User: The target is an HTH gntR-type domain-containing protein.

Target sequence: MSWTFDNKKPIYLQIMEKIKLQIVSHTLEPNQQLPTVRELASEAGVNPNTIQRALSDLEREGFVYSKRTTGRFVTKDKELIAQSRKQLSEEELEHFVSSMTHFGYEKEELPGVVSDYIKGV

Starting nanobody sequence: QVQLVESGGGLVQPGGSLRLSCAASGSIVSFYYMGWYRQAPGEQRESVASMTKLGTTFYADSVKGRFTISRDNAKNTVALQMNSLKPEDTAVYYCHAFRSYGDDYGTYWGQGTQVTVSS

The two are predicted to dock like this:
Amino acid sequence: MSWTFDNKKPIYLQIMEKIKLQIVSHTLEPNQQLPTVRELASEAGVNPNTIQRALSDLEREGFVYSKRTTGRFVTKDKELIAQSRKQLSEEELEHFVSSMTHFGYEKEELPGVVSDYIKGV
Amino acid sequence: QVQLVESGGGLVQPGGSLRLSCAASGSIVSFYYMGWYRQAPGEQRESVASMTKLGTTFYADSVKGRFTISRDNAKNTVALQMNSLKPEDTAVYYCHAFRSYGDDYGTYWGQGTQVTVSS
Repeated sequence: MSWTFDNKKPIYLQIMEKIKLQIVSHTLEPNQQLPTVRELASEAGVNPNTIQRALSDLEREGFVYSKRTTGRFVTKDKELIAQSRKQLSEEELEHFVSSMTHFGYEKEELPGVVSDYIKGV
Repeated sequence: QVQLVESGGGLVQPGGSLRLSCAASGSIVSFYYMGWYRQAPGEQRESVASMTKLGTTFYADSVKGRFTISRDNAKNTVALQMNSLKPEDTAVYYCHAFRSYGDDYGTYWGQGTQVTVSS
């Protein structure tokens, strides 16, 4: 897996968001063991300290938990995962609406545009 | 720099009520979500309630029907109304928010306010 970062946002926050996306998409399943700090740093092409900060903050938010000598795991809390999916989806919708209105679409046109796209071209 | 400041914690008897408030520097309409977490001694911090920018609410099962999250754009605050309090609700309560805009992009936590439910 390769990772791409926006240079205008802190890298550790983008790592947190990317891991949350893996959790909400079930690429990382509830209670699944996470890759090690070293493995994540290698995959992301970042300093291990940046991964450590992202994982610590994810643990503080409840998305990750630690088992004593075993490592870090995806939360078992399916309600938190569902909440995160909703929050991330609203962010994507905001960006979509902003982009489309800049292209000159009226907001009331957008449901039809999305429906037509989903049905195929 | 975004700061979140909680208030309204305290000691209350079982069955009682408290209202927590979180004041945010800057406008709260720029946050994708705001919410409340809690942490009891020796336990992992847990999400209690949150509200998205669009007003969708979420509650932990343990507090549904007893707690209500609300926001006041004029006062730039988010509140948690806590009714029918139980000893199990004893914890430090933290305001939590995510800002998606400008130089203040990031996740933010308040310092916490203690809630103690004891007879």

All structures and effects on binding discussed here come from computation, not measurement.

Numbering sequentially along each chain, what does Asp103Ser in the nanobody's CDR3 do?

Advisor: It is predicted to be tolerated, with no real change in affinity. Neither aspartate nor serine keeps a steady contact with the target, so there seems little to gain or lose here. The starting design remains the baseline.

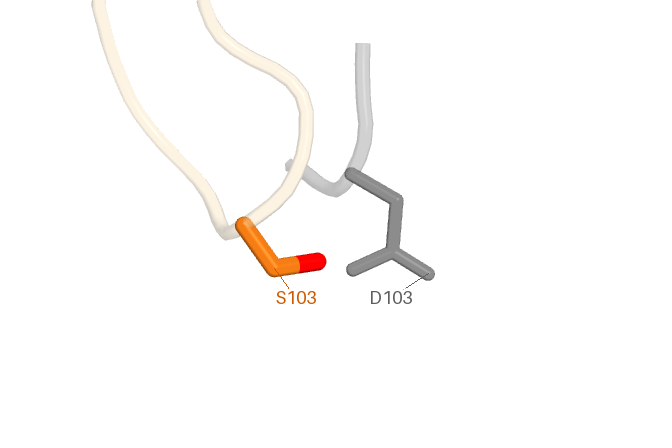
Asp103Ser, with the old binder overlaid on the new pose, the old side chain gray and the new one orange; target residues, blue in close-ups, are too distant to appear. These views use one predicted model apiece and draw its polar contacts as dashes; only those that persist from model to model count as bonds in the text.

User: What about Phe58His in CDR2 together with Tyr105Asn in CDR3?

Advisor: Predicted affinity falls sharply, and the mutant is dropped. In the baseline, Phe58 rests against the target's Glu79 and Gln83, while Tyr105 covers its Lys9, Pro10 and Leu13. The mutant cannot be placed reliably on the target. Smaller, more polar side chains plausibly weaken both patches, but the two effects cannot be separated.

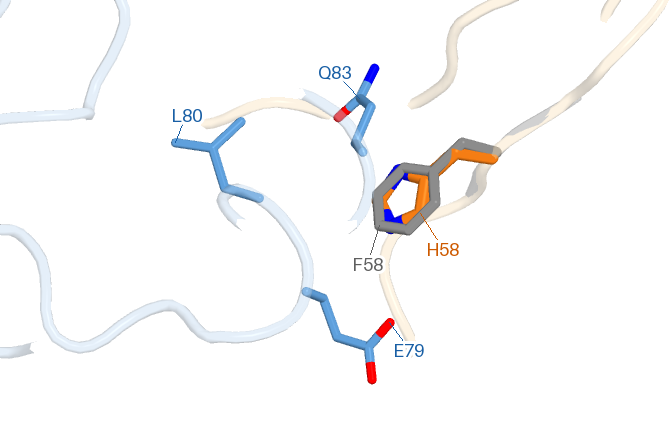
Phe58His, overlaid on the earlier pose, beside target Glu79, Leu80 and Gln83.

User: How does Lys53Leu in CDR2 fare?

Advisor: This substitution is predicted to be advantageous. Lysine forms a salt bridge with the target's Glu94. Leucine gives that up, but lies against target Glu90 and Glu91, and its backbone hydrogen-bonds to Gln87 and Glu90 on the same helix. Glutamate has a short hydrocarbon stretch that leucine can cover, and this closer fit probably outweighs an exposed charge pair. Leu53 enters the baseline.

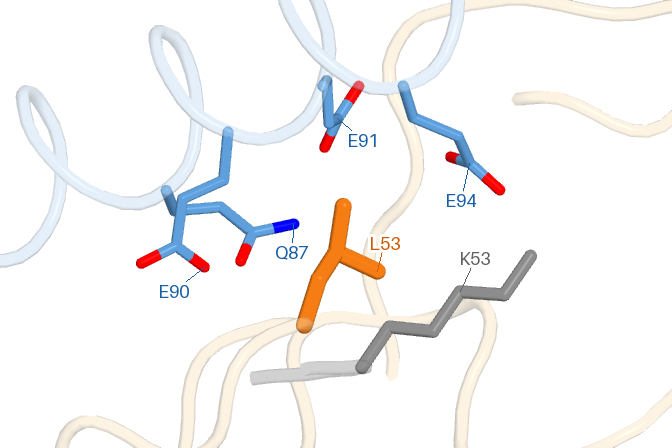
Lys53Leu with target Gln87, Glu90, Glu91 and Glu94.

User: And Ser100Asp in CDR3?

Advisor: It is predicted to be severely damaging. Ser100 hydrogen-bonds to the target's Glu91 through both backbone and side chain. Aspartate would put a negative charge beside that glutamate, and repulsion may be why no credible bound arrangement emerges. Serine stays.

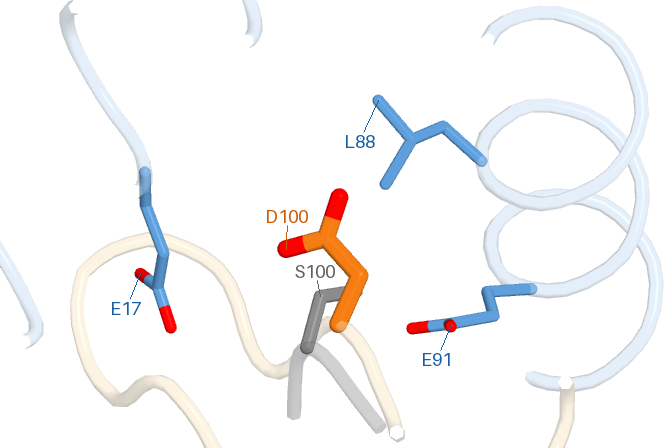
Ser100Asp, superimposed on the earlier pose, near target Glu17, Leu88 and Glu91.

User: What happens with Phe31Leu in CDR1 plus Phe58Tyr in CDR2?

Advisor: Predicted affinity rises, and both substitutions join the baseline. Binder residue 31 only grazes the target's Glu94, before and after. Tyr58 keeps the ring's packing against target Glu79, Leu80 and Gln83, and adds both packing and a hydrogen bond with Asp77 in the neighboring loop. The new hydroxyl is an attractive explanation, although neither substitution is tested alone.

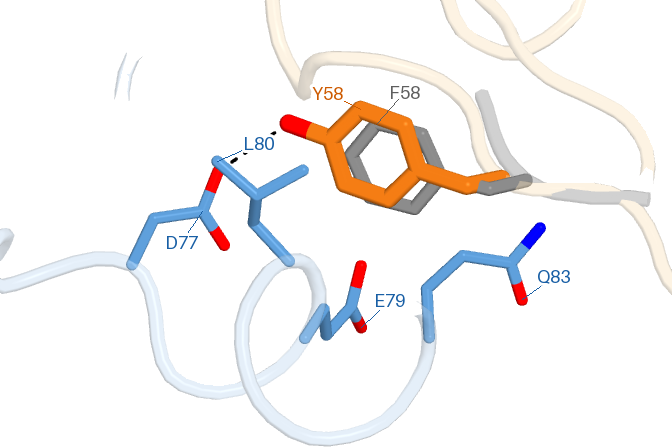
Phe58Tyr among target Asp77, Glu79, Leu80 and Gln83.

User: What does Leu31Lys do to that baseline?

Advisor: Predicted affinity holds about level. Leucine's faint contact with the target's Glu94 disappears, and lysine finds no lasting partner despite the nearby negative charge. Elsewhere, binder Ser100 loses a hydrogen bond to target Glu91, and binder Tyr101 leaves target His95, at no apparent net cost. Position 31 looks peripheral, and the baseline keeps leucine.

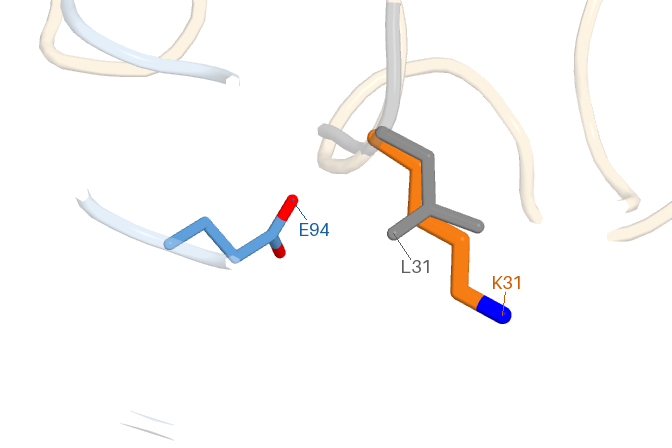
Leu31Lys near target Glu94.

User: What is the result of Phe98Ile in CDR3?

Advisor: There is a steep fall in predicted affinity, so Phe98 is retained. Its ring packs against the target's Leu88, whereas the isoleucine mutant has no dependable pose to inspect. Both side chains are hydrophobic, which suggests that shape matters: a shorter, branched residue may neither reach as far nor support the loop as a flat ring does.

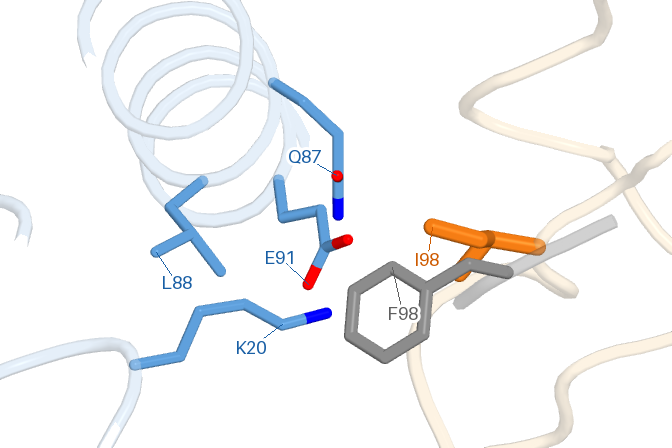
Phe98Ile with target Lys20, Gln87, Leu88 and Glu91.

User: How about Thr107Asp, also in CDR3?

Advisor: It is predicted to be damaging. Threonine hydrogen-bonds to the target's Glu61. Aspartate instead brings its negative charge close to both Glu61 and Asp57 on that helix, and the binder's His96 also loses its hydrogen bond to Glu61. Repulsion likely unsettles this corner of the interface. The baseline is unchanged.

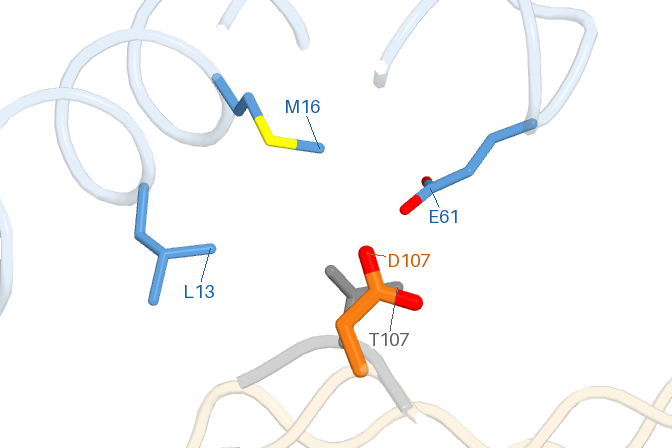
Thr107Asp beside target Leu13, Met16 and Glu61.

User: And Thr107Tyr at the same position?

Advisor: Here predicted affinity rises. Tyrosine gives up threonine's hydrogen bond but spreads across the target's Leu13, Met16, Asp57 and Glu61, spanning two helices. A large, uncharged ring seems suited to covering the hydrophobic pair without repelling the acidic pair.

The rest of CDR3 adjusts too: Phe98 gains contact with target Gln87, Tyr101 trades target His95 for Leu88, and Ser100 loses a hydrogen bond to target Glu91. Tyr107 is carried into the baseline.

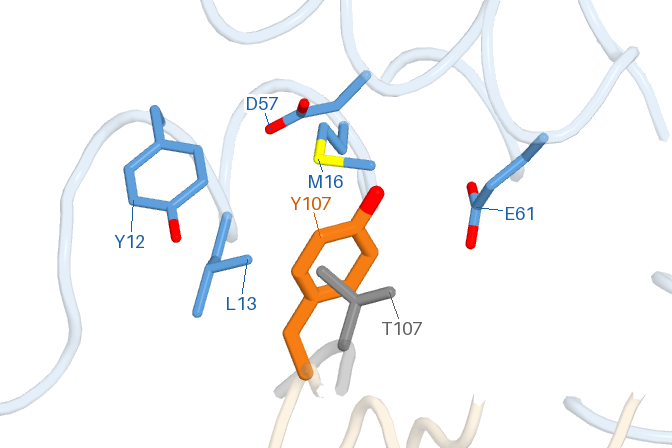
Thr107Tyr among target Tyr12, Leu13, Met16, Asp57 and Glu61.

User: What comes of pairing Tyr33Leu in CDR1 with Thr56Ser in CDR2?

Advisor: The pair is predicted to be tolerated, with no clear gain, and is not adopted. Leu33 packs against the target's Gln83 and Gln87 just as tyrosine does. Ser56 preserves the backbone hydrogen bond to target Gln83 but loses threonine's packing on Lys86. Binder Ser50 and Ser100 gain hydrogen bonds and Tyr101 shifts back to target His95, changes that appear to balance out.

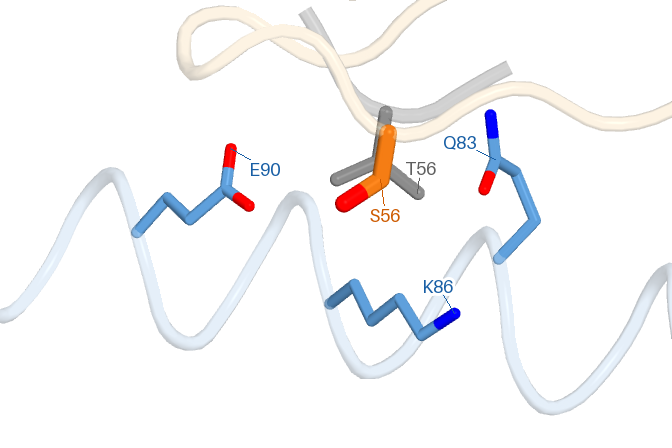
Thr56Ser with target Gln83, Lys86 and Glu90.

User: What does Thr56Ser do alone?

Advisor: Predicted affinity is essentially unchanged. The backbone bond to the target's Gln83 persists, and serine replaces packing on Lys86 with hydrogen bonds to both target residues. Meanwhile, binder Leu53 loses touch with target Glu94 and binder Arg99 gains packing on target Glu91. Either small hydroxyl side chain seems adequate, and threonine stays.

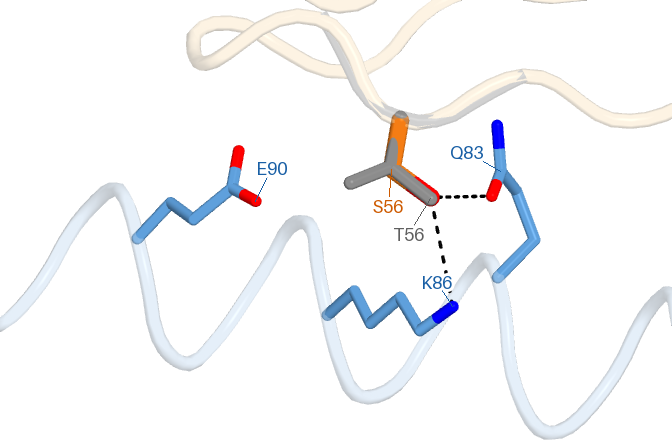
Thr56Ser as a single substitution, beside target Gln83, Lys86 and Glu90.

User: What about Arg99Ser in CDR3?

Advisor: Predicted affinity falls a long way. Arg99 forms a salt bridge with the target's Glu94, and the serine mutant yields no trustworthy pose. Serine has neither the reach nor the charge to replace it. Unlike the bridge from binder Lys53, this one may be an important anchor on the acidic helix, and the baseline keeps it.

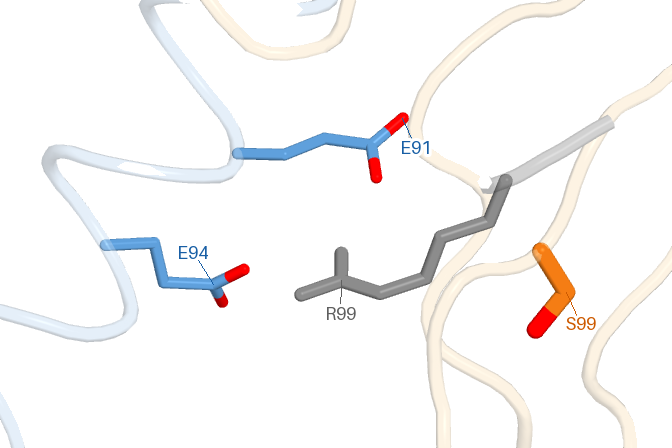
Arg99Ser, overlaid on the earlier pose, with target Glu91 and Glu94.

User: How does Tyr33Leu fare alongside Thr57Ile in CDR2?

Advisor: The predicted effect is neutral, leaving the baseline as it is. Leu33 again maintains the packing against the target's Gln83 and Gln87, while binder residue 57 only brushes Gln83 with either side chain. There is some reshuffling nearby: target Leu88 contacts binder Phe98 in place of Tyr101, which hydrogen-bonds to target His95.

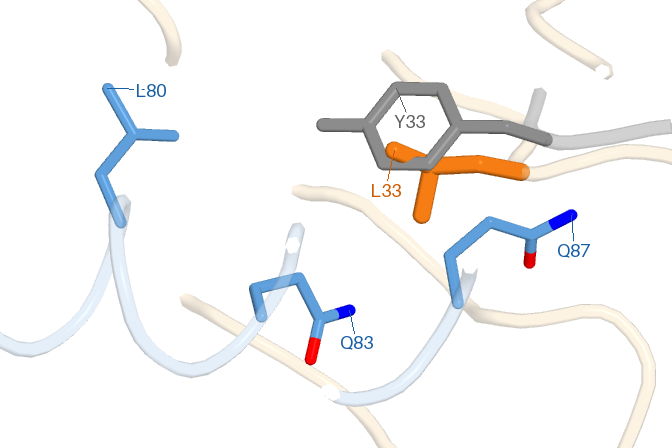
Tyr33Leu against target Leu80, Gln83 and Gln87.

User: What is the effect of Leu54Asp in CDR2?

Advisor: It is predicted to be highly damaging and is set aside. Leu54 lies against the target's Glu90 and hydrogen-bonds to it through the backbone. With aspartate, no convincing complex emerges. A carboxylate there would probably repel the very glutamate that this loop holds.

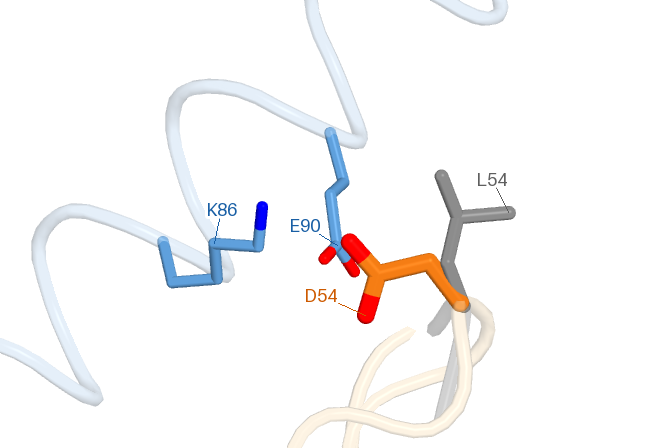
Leu54Asp, superimposed on the earlier pose, near target Lys86 and Glu90.

User: And Thr57Ile by itself?

Advisor: Predicted affinity hardly moves. Threonine and isoleucine both make only glancing contact with the target's Gln83, so the added hydrophobicity seems to have little to act on. Binder Ser50 gains a backbone hydrogen bond to that glutamine without an evident benefit. Thr57 remains.

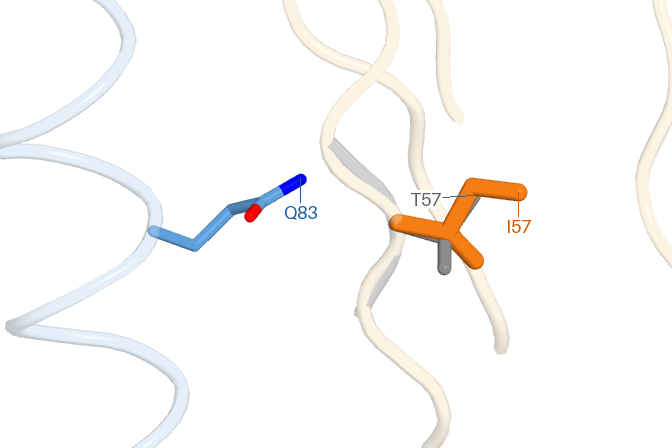
Thr57Ile next to target Gln83.

User: What if Tyr32Phe and Tyr33Leu are combined in CDR1?

Advisor: They are predicted to be tolerated, but offer no advantage and are not kept. Phe32, like tyrosine, scarcely reaches the target's Gln87, and Leu33 preserves the contacts with target Gln83 and Gln87. In CDR3, Ser100 exchanges a bond to target Lys9 for one to Glu91, and Tyr105 loses contact with target Pro10. Neither CDR1 hydroxyl appears essential.

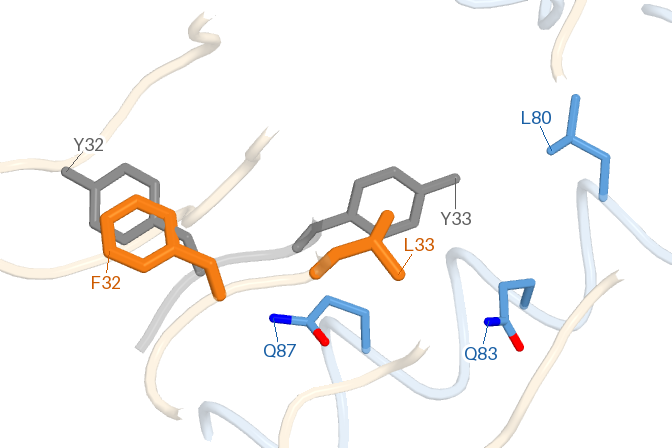
Tyr32Phe and Tyr33Leu with target Leu80, Gln83 and Gln87.

User: What does Leu54Arg do?

Advisor: It leaves predicted affinity about where it is. Arginine retains both the packing on the target's Glu90 and the backbone hydrogen bond, but forms no salt bridge. Neighboring binder Leu53 loses its bond to target Glu90 and its contact with Glu94. Arginine's long hydrocarbon stem may stand in for leucine, which suggests that aspartate's problem is its negative charge or shortness. The baseline keeps leucine.

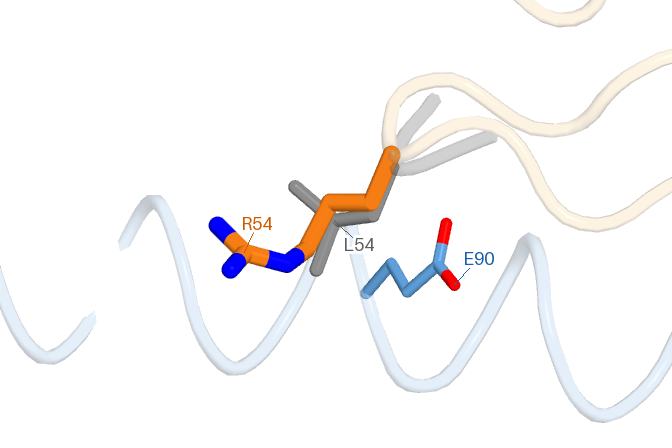
Leu54Arg beside target Glu90.

User: How about Tyr33Ser?

Advisor: Predicted affinity falls, so tyrosine stays. Serine still touches the target's Gln87 but no longer packs on Gln83. Binder Phe98 also leaves target Gln87 and contacts Lys20. Since the mutants carrying Leu33 keep both glutamine contacts and hold steady, position 33 appears to need bulk more than an aromatic ring.

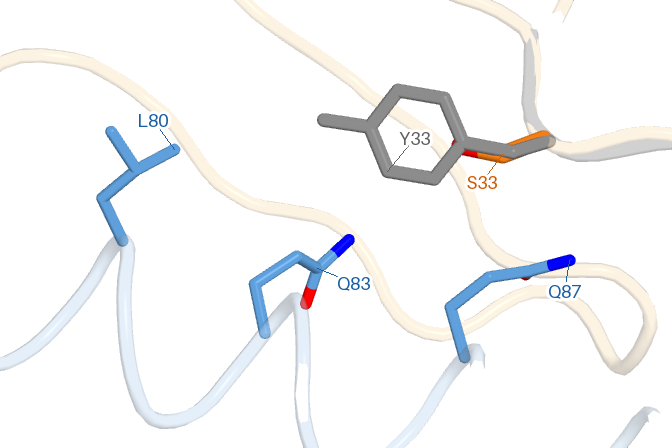
Tyr33Ser with target Leu80, Gln83 and Gln87.

User: And Tyr32Lys?

Advisor: This one is predicted to be very damaging and is not adopted. Tyr32 makes only marginal contact with the target's Gln87, yet the lysine mutant has no reliable pose. The contacts do not explain so large a loss. Because the mutant with Phe32 is tolerated, the ring may help shape the binder's own loops.

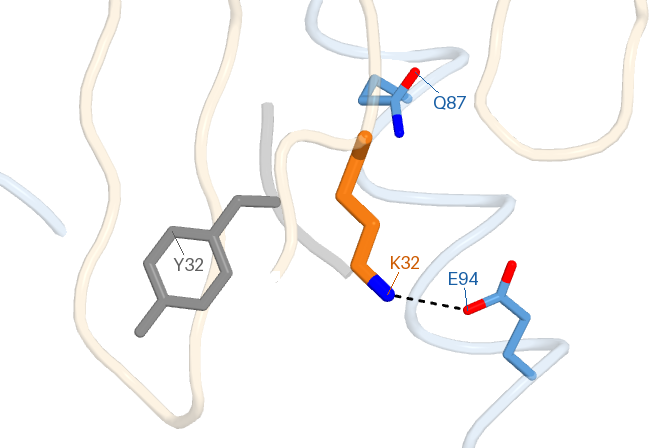
Tyr32Lys, overlaid on the earlier pose, near target Gln87 and Glu94.

User: Which design comes out best overall?

Advisor: The baseline carrying Phe31Leu, Lys53Leu, Phe58Tyr and Thr107Tyr. Its predicted affinity is far above that of the starting design, and its interface is modelled with confidence.

Its sequence is: QVQLVESGGGLVQPGGSLRLSCAASGSIVSLYYMGWYRQAPGEQRESVASMTLLGTTYYADSVKGRFTISRDNAKNTVALQMNSLKPEDTAVYYCHAFRSYGDDYGYYWGQGTQVTVSS

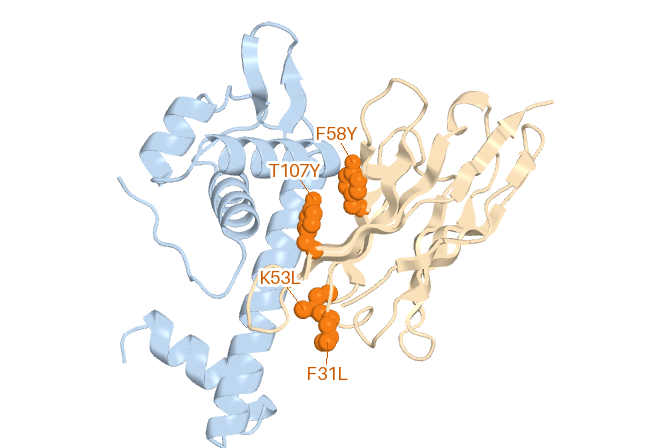
The whole final complex, with the target pale blue, the binder pale orange and the side chains that differ from the start as orange spheres.

User: What does this target want from a binder?

Advisor: The predictions favor close packing along the target helix from Glu79 to Glu94, secured by a few polar contacts. In CDR2, that means leucine at 53, a side chain such as leucine or arginine at 54, and backbone hydrogen bonds from both to target Glu90. The favored design also has Tyr58 reaching target Asp77, and enough bulk at binder position 33 to cover target Gln83 and Gln87.

In CDR3, they favor a ring at 98, arginine at 99 to pair with target Glu94, and neutral serine at 100 beside target Glu91. Tyr107 spans the target's Leu13, Met16, Asp57 and Glu61, with binder His96 bonding to Glu61 and Tyr105 covering the patch around target Pro10. Binder positions 31, 57 and 103 look permissive, and 56 accepts serine or threonine.

The predictions disfavor aspartate at binder positions 54, 100 and 107, all of which face acidic target residues. They also argue against shrinking residue 33 or 99 to serine, or replacing the rings at 32 and 98. Positive charge is no automatic remedy: lysine at 31 and arginine at 54 bring no predicted gain, and leucine outperforms lysine at 53.